# Designing a minibinder against a putative phage-related baseplate assembly protein

The surface that the binder covers on this GPW-like protein from Campylobacterales consists of one face of a helix and a neighbouring strand. It mixes hydrophobic side chains with polar and charged ones. Nothing here has been tested in an assay: all structures and all effects on binding are model predictions.

Target sequence: MSYLITLEDSIKRILLTPLGTRVMLPTFGSKLHTLIDKRADQTWKLLFISYVYEALKKWEPRAKIRKAIPNIDAVSGEVTISLELESADANQIQKLEIVYASA

Starting binder, 93 residues: MKREKLIKKLLKILEDFLKKIKSSENKEEVGEEFIKKFKNLIEKYPDQKDVYIEFLVDMMSGRLFKDFYDGLSDEDRDLIVKVGKEIYEKYLN

Backbone model:
Amino acid sequence: MSYLITLEDSIKRILLTPLGTRVMLPTFGSKLHTLIDKRADQTWKLLFISYVYEALKKWEPRAKIRKAIPNIDAVSGEVTISLELESADANQIQKLEIVYASA
Amino acid sequence: MKREKLIKKLLKILEDFLKKIKSSENKEEVGEEFIKKFKNLIEKYPDQKDVYIEFLVDMMSGRLFKDFYDGLSDEDRDLIVKVGKEIYEKYLN
Repeated sequence: MSYLITLEDSIKRILLTPLGTRVMLPTFGSKLHTLIDKRADQTWKLLFISYVYEALKKWEPRAKIRKAIPNIDAVSGEVTISLELESADANQIQKLEIVYASA
Repeated sequence: MKREKLIKKLLKILEDFLKKIKSSENKEEVGEEFIKKFKNLIEKYPDQKDVYIEFLVDMMSGRLFKDFYDGLSDEDRDLIVKVGKEIYEKYLN
């Protein structure tokens, strides 16, 4: 029986998986984990956006990113990703909010 | 005043870049031209590092030009992000 993964679930798997943690596929995932311990200034946001684009271009070609906005709650340290995606099938814009890290 | 004038200059060169990237056969050359223009502004106004980085974040995130982004291919959007990262690494890091 074949199994279908939604676009949202696929994006979550890619972004939440640190590179090198899949032994048989070490290039799967993202570099977002390298940003967890760092101060969330504008440079941090620049790198975050570039790493999201790199990972999704490689592993989820269905994801046509229109916006990628990282957010950090200054009190809790929670990191979220606000994505706007253009759906190829429906020609619609899908908005996703993904919790990357919780303190 | 000085910050606003710089932002207007950056928006002008970005608008030109986005128009050219949509119509150009040689997107790599268009990207190099944009990097050169951005670099020239950094050299002329070097004490405004925070303005340049904030502009690059807004450019790479897709917030600046809603109307222009509606004509861009995935490859065009990827080039915009790559160009922004290159400017940061070479001239603002």

The binder's third helix lies against target Gln42, Lys45 and Leu46, while its fifth runs across the target helix from Thr43 to Lys57 and reaches the strand at Arg66. Each candidate is made from, and compared with, the working design, meaning the best so far. Mutations always refer to the binder.

## The helical face and the strand edge

Val81→Ala is predicted to weaken binding severely. Valine rests against target Ser50 and Tyr53, and with alanine the model cannot place the binder reliably. The two missing methyl groups probably fill space that matters in this design.

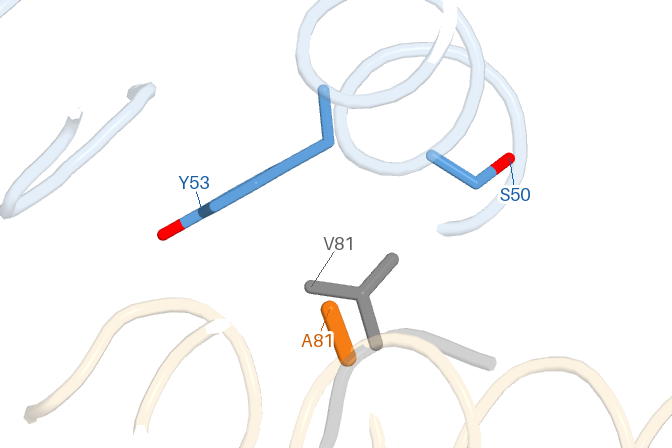
Val81→Ala near target Ser50 and Tyr53, with the old side chain gray, the new one orange and target residues blue, as in all close-ups. Only one of the repeated predictions is pictured each time, with dashes for its possible hydrogen bonds; some don't hold up in repeat predictions, and the text doesn't count them.

Ser61→Asn with Arg77→Tyr also ranks far worse. Ser61 forms a main-chain hydrogen bond with target Ala68. Arg77 lies along target Arg66, despite their like charges, while bonding to the backbone of target Ile65 and pairing with target Glu86. The candidate has no dependable binding mode, and neither mutation can be blamed separately.

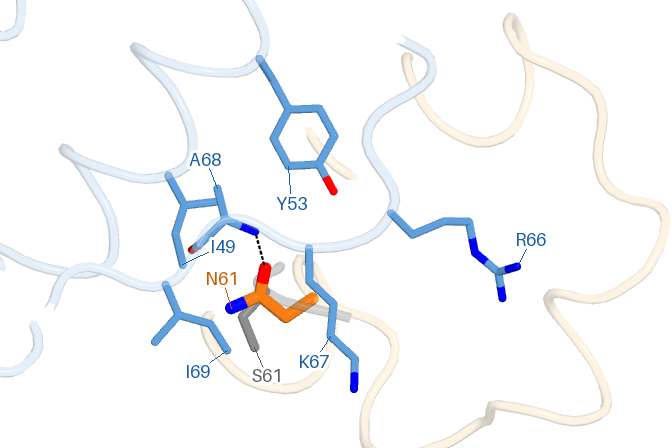
Ser61→Asn among target Ile49, Tyr53 and Arg66 to Ile69.

Arg63→Leu leaves the ranking essentially unchanged. This loop position loses its contact with target Ile69, and the Ser61 hydrogen bond disappears, but binder Met60 and Val81 both reach target Ile49. These changes may offset one another, and arginine is retained.

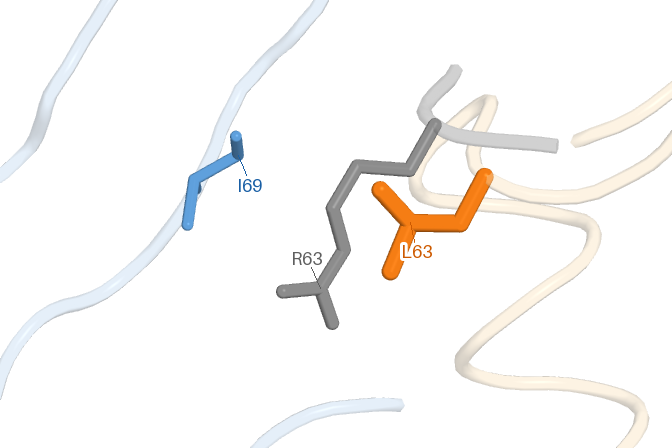
Arg63→Leu beside target Ile69.

Arg77→Phe is predicted to be tolerated, without an advantage. The ring still lies against target Arg66 but cannot make the arginine's polar bonds, which therefore seem replaceable. Binder Asp74 takes over from Asp70 as the salt-bridge partner of target Arg66. The mutation is not kept.

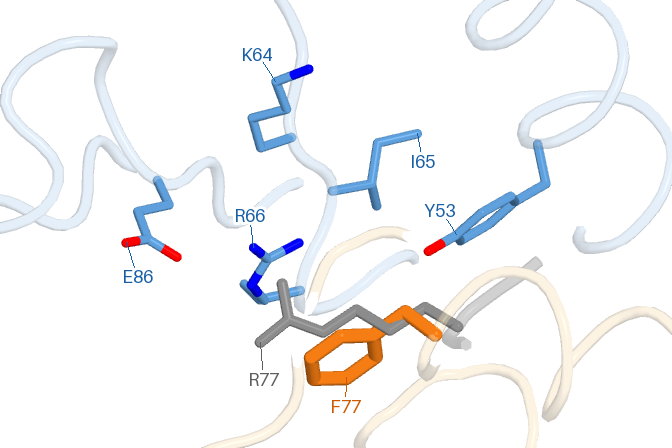
Arg77→Phe among target Tyr53, Lys64, Ile65, Arg66 and Glu86.

The combination of Val57→Thr and Ser61→Lys comes out far behind in the prediction. Val57 sits among target Gln42, Lys45 and Leu46, and threonine replaces one of its methyl groups with a hydroxyl. That polarity, or the long cation at position 61, may be unwelcome, but the complex is too uncertain to tell.

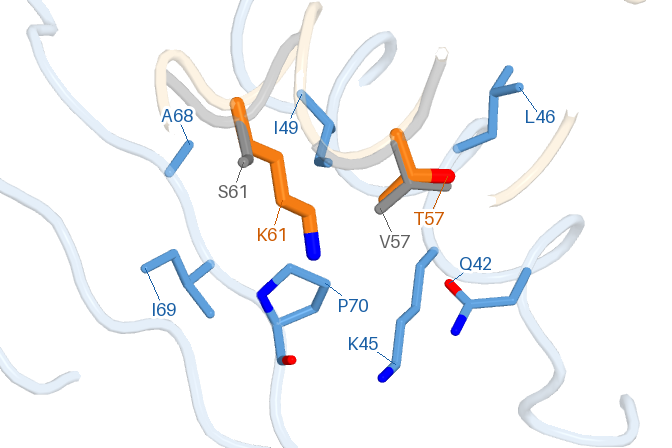
Val57→Thr and Ser61→Lys, laid onto the earlier design's pose, near target Gln42, Lys45, Leu46, Ile49 and Ala68 to Pro70.

Glu54→Arg with Val81→Pro underperforms in silico. Binder position 54 only grazes target Gln42 with either side chain. Pro81 keeps the contact with target Tyr53 but loses target Ser50, and proline may also strain the helix. New contacts from binder Met60 and Tyr69 do not make up the difference, so the starting sequence remains the working design.

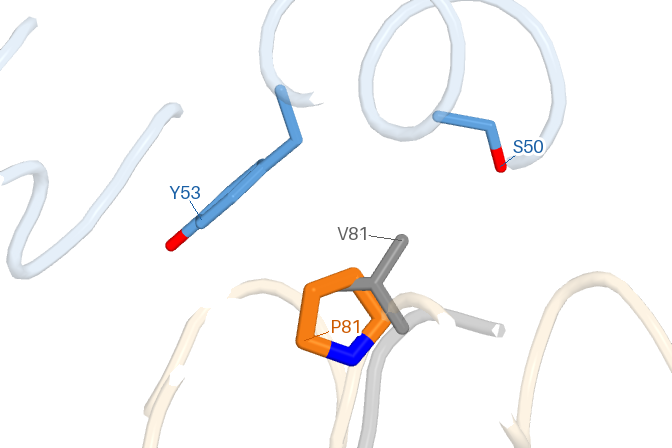
Val81→Pro beside target Ser50 and Tyr53.

## Around target Arg66 and Gln42

Leu11→Lys with Arg77→Ile outperforms the working design in silico and replaces it. Position 11 has no lasting contact with the target before or after. Ile77 gives up the arginine's polar bonds and nestles against both target Tyr53 and Arg66, whereas phenylalanine reached only the latter. This packing, together with relief of the like-charge pairing, is a plausible explanation, although a contribution from Lys11 cannot be excluded.

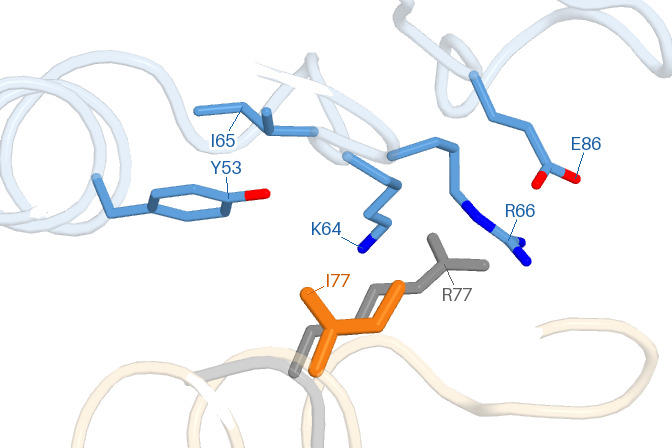
Arg77→Ile among target Tyr53, Lys64, Ile65, Arg66 and Glu86.

Leu56→Gln with Val57→Phe is predicted to be highly damaging. Both original residues cover target Leu46, and the candidate settles into no reliable position. A polar amide beside that leucine and a large ring in the space of a valine are both possible causes.

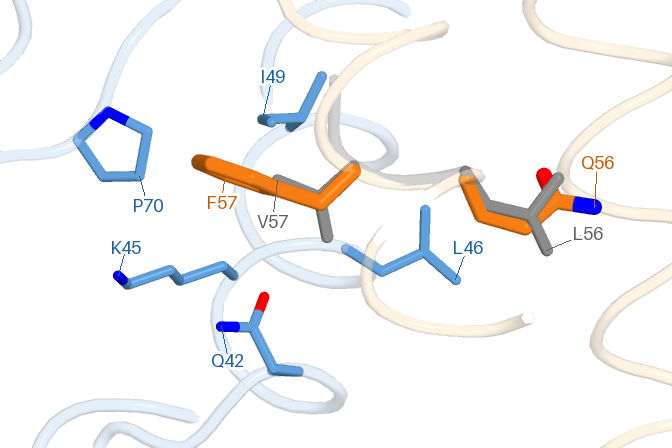
Leu56→Gln and Val57→Phe near target Gln42, Lys45, Leu46, Ile49 and Pro70.

Glu54→Tyr ranks far worse. Like the glutamate, the tyrosine merely brushes target Gln42, so the contacts do not explain the loss.

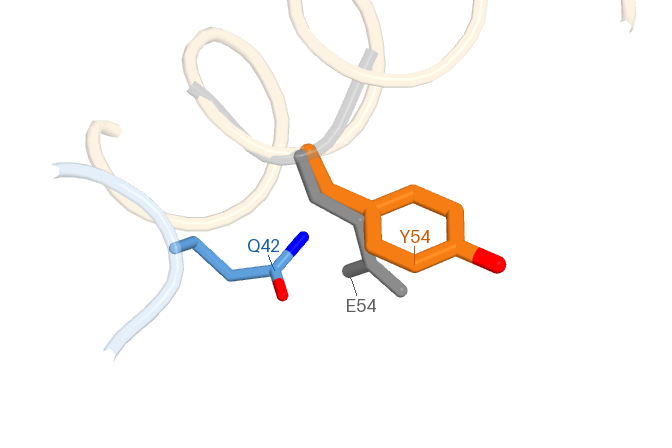
Glu54→Tyr beside target Gln42.

Glu54→Ser with Lys66→Glu is predicted to strengthen binding, and both mutations are carried forward. The short serine hydrogen-bonds to target Gln42. Binder position 66, previously without a stable partner, now lies against target Lys67 and forms a salt bridge, as reversing its charge allows. Binder Tyr69 also engages target Arg66. Either mutation could account for the gain.

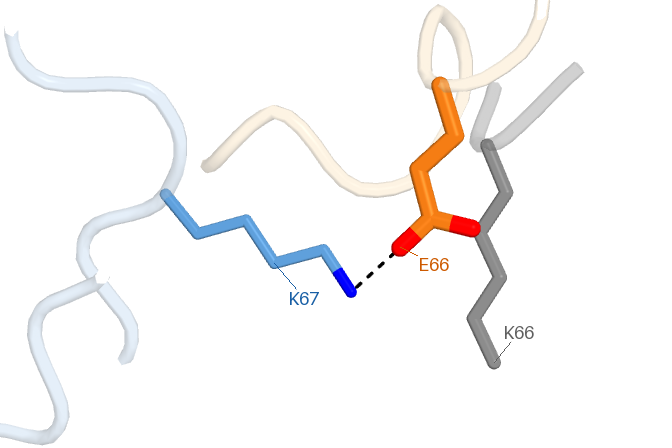
Lys66→Glu beside target Lys67.

## The patch at target Tyr53 and Lys57

Asp78→Phe comes out ahead in the prediction and joins the working design. The aspartate, which began in a salt bridge with target Lys57, by now hardly reaches it. Phenylalanine lies against target Glu54 and Lys57, probably covering the hydrocarbon portions of their side chains, while binder Glu75 pairs with the lysine's charge. A charged target residue can thus offer a surface for nonpolar packing.

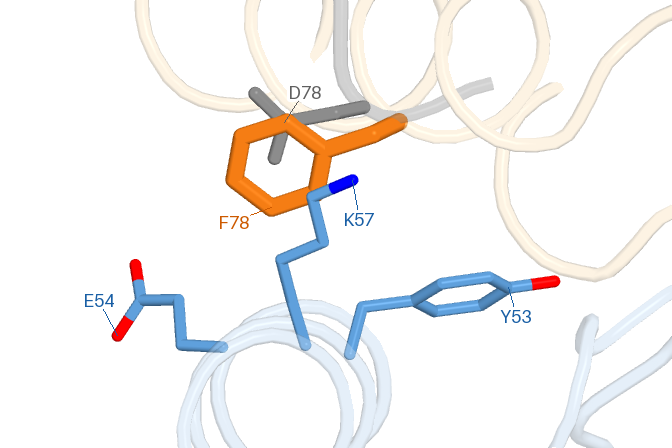
Asp78→Phe among target Tyr53, Glu54 and Lys57.

Val81→Gly ranks about level with the working design and is not adopted. The valine's packing on target Ser50 and Tyr53 dwindles to a faint contact with the tyrosine. New hydrogen bonds, from binder Met60 to target Tyr53 and from binder Tyr69 to target Lys64 and Glu86, may compensate. This background evidently accepts a small residue that the result with alanine would have argued against.

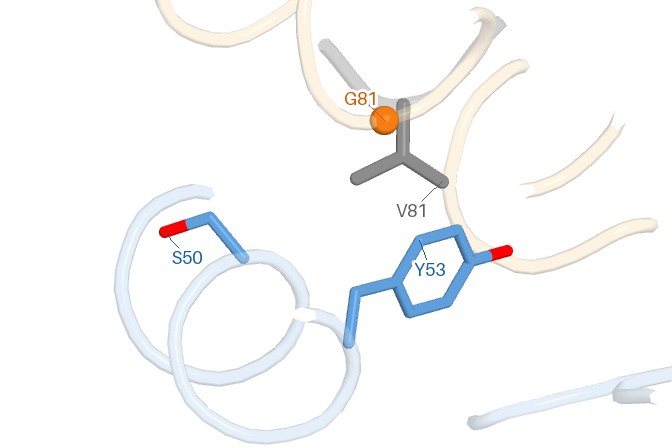
Val81→Gly beside target Ser50 and Tyr53.

Glu66→Ala with Glu75→Pro is predicted to weaken binding. The glutamates form salt bridges with target Lys67 and Lys57, respectively, and neither replacement holds any contact. The lost charge pairs are a likely cause, though proline may also disturb its helix.

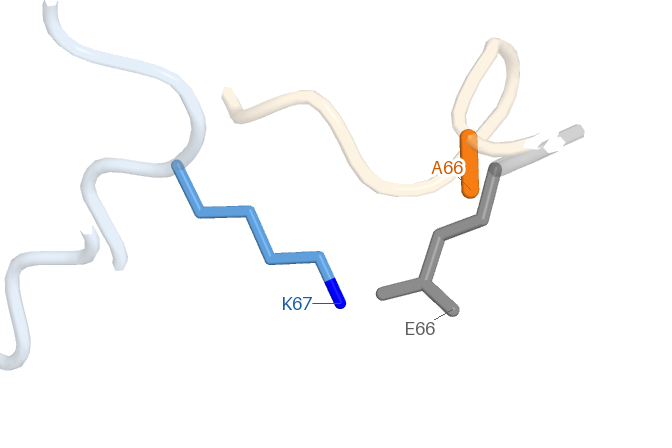
Glu66→Ala beside target Lys67.

## Target Ile49 and the flanks of the helix

Ser61→Glu is predicted to be advantageous and enters the working design. In place of the main-chain bond to target Ala68, the longer residue rests against target Ile49 and Ile69. No salt bridge appears, so the gain may come from packing. Binder Met60 shifts from target Ser50 to Ile49, Phe78 reaches target Tyr53, and Leu72 bonds through its backbone to target Arg66. The Ser54 hydrogen bond is lost in this rearrangement.

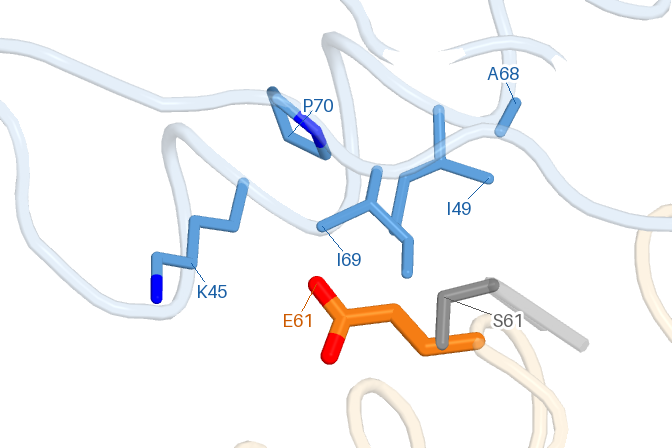
Ser61→Glu among target Lys45, Ile49, Ala68, Ile69 and Pro70.

Arg63→Phe with Phe78→Glu underperforms by a wide margin in silico, with no trustworthy complex. Arg63 only skims target Ile69, whereas Phe78 covers target Tyr53 and Lys57. Losing that ring is the likelier cause, consistent with its earlier advantage over aspartate, but the mutations are not separated.

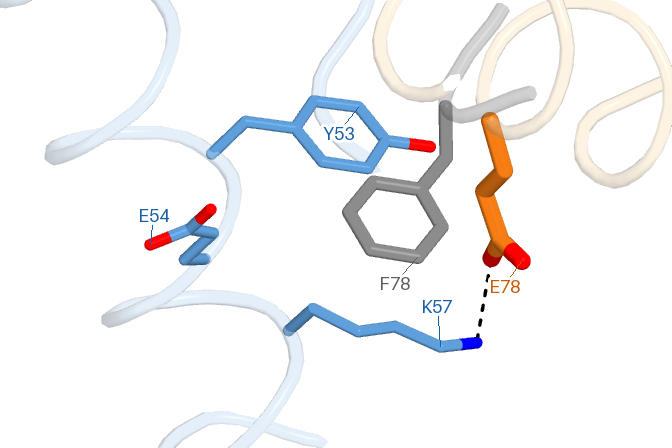
Phe78→Glu among target Tyr53, Glu54 and Lys57.

Ser73→Gln with Tyr88→Asn ranks worse. Position 73 loses only a marginal contact with target Arg66. Tyr88, however, spans target Thr43, Leu46 and Leu47, and the smaller asparagine reaches only Leu46. Reduced hydrophobic coverage probably outweighs the contacts that binder Tyr69 gains on the strand.

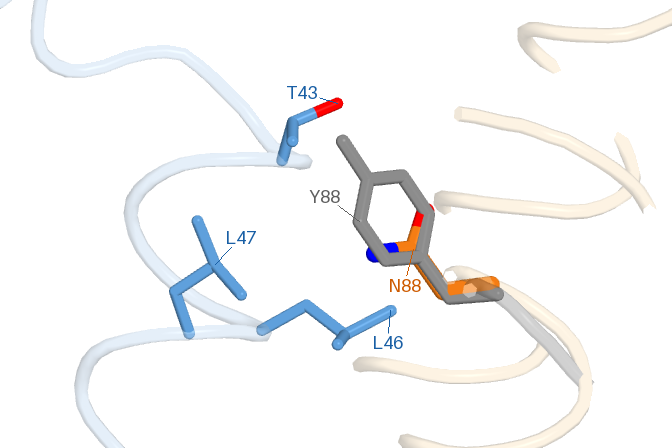
Tyr88→Asn beside target Thr43, Leu46 and Leu47.

Val81→Gly, repeated in the design that now carries Glu61, is predicted to weaken binding sharply. Here the valine sits against target Ile49 and Tyr53, and without it the binder's placement becomes uncertain. The shift accompanying Glu61 may have made this side chain more important, so tolerance in one background does not guarantee tolerance in another.

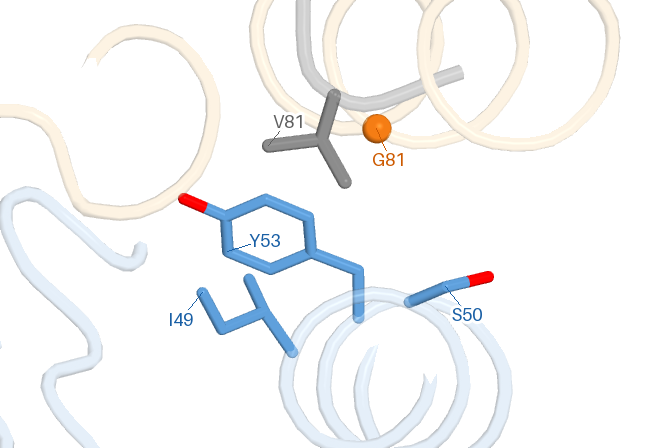
Val81→Gly among target Ile49, Ser50 and Tyr53.

## What the target asks of a binder

The best design overall carries Leu11→Lys, Glu54→Ser, Ser61→Glu, Lys66→Glu, Arg77→Ile and Asp78→Phe. It ranks far better than the start, and its interface is predicted with confidence.

Final sequence: MKREKLIKKLKKILEDFLKKIKSSENKEEVGEEFIKKFKNLIEKYPDQKDVYISFLVDMMEGRLFEDFYDGLSDEDIFLIVKVGKEIYEKYLN

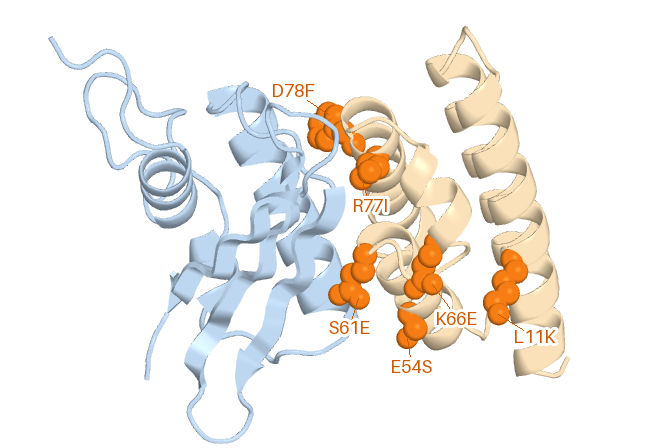
The whole final complex, with the target pale blue, the binder pale orange and side chains that differ from the start as orange spheres.

The predictions favor continuous nonpolar coverage of the target helix. Binder Leu56, Val57, Met60 and Tyr88 surround target Leu46, while binder Ile77, Phe78 and Val81 gather on target Tyr53. The preferred side chains are branched and aliphatic at binder positions 57, 77 and 81, and aromatic at 78 and 88. Glutamate at 61 extends the coverage to target Ile49 and Ile69. Of the six retained mutations, only Phe78 and Glu61 show their predicted benefit in isolation.

Around this core, the modelled interface uses backbone hydrogen bonds at target Arg66 and a salt bridge from binder Lys85 to target Glu54. Serine at binder position 54 and acidic residues at 66 and 75 have more tentative support, since their contacts vary between designs. The predictions argue against tyrosine at 54 and against shrinking Val81, despite one tolerated exception. On evidence from paired mutations, they also discourage proline in the fifth helix, added polarity or bulk at 56 and 57, and replacing the rings at 78 and 88 with polar side chains.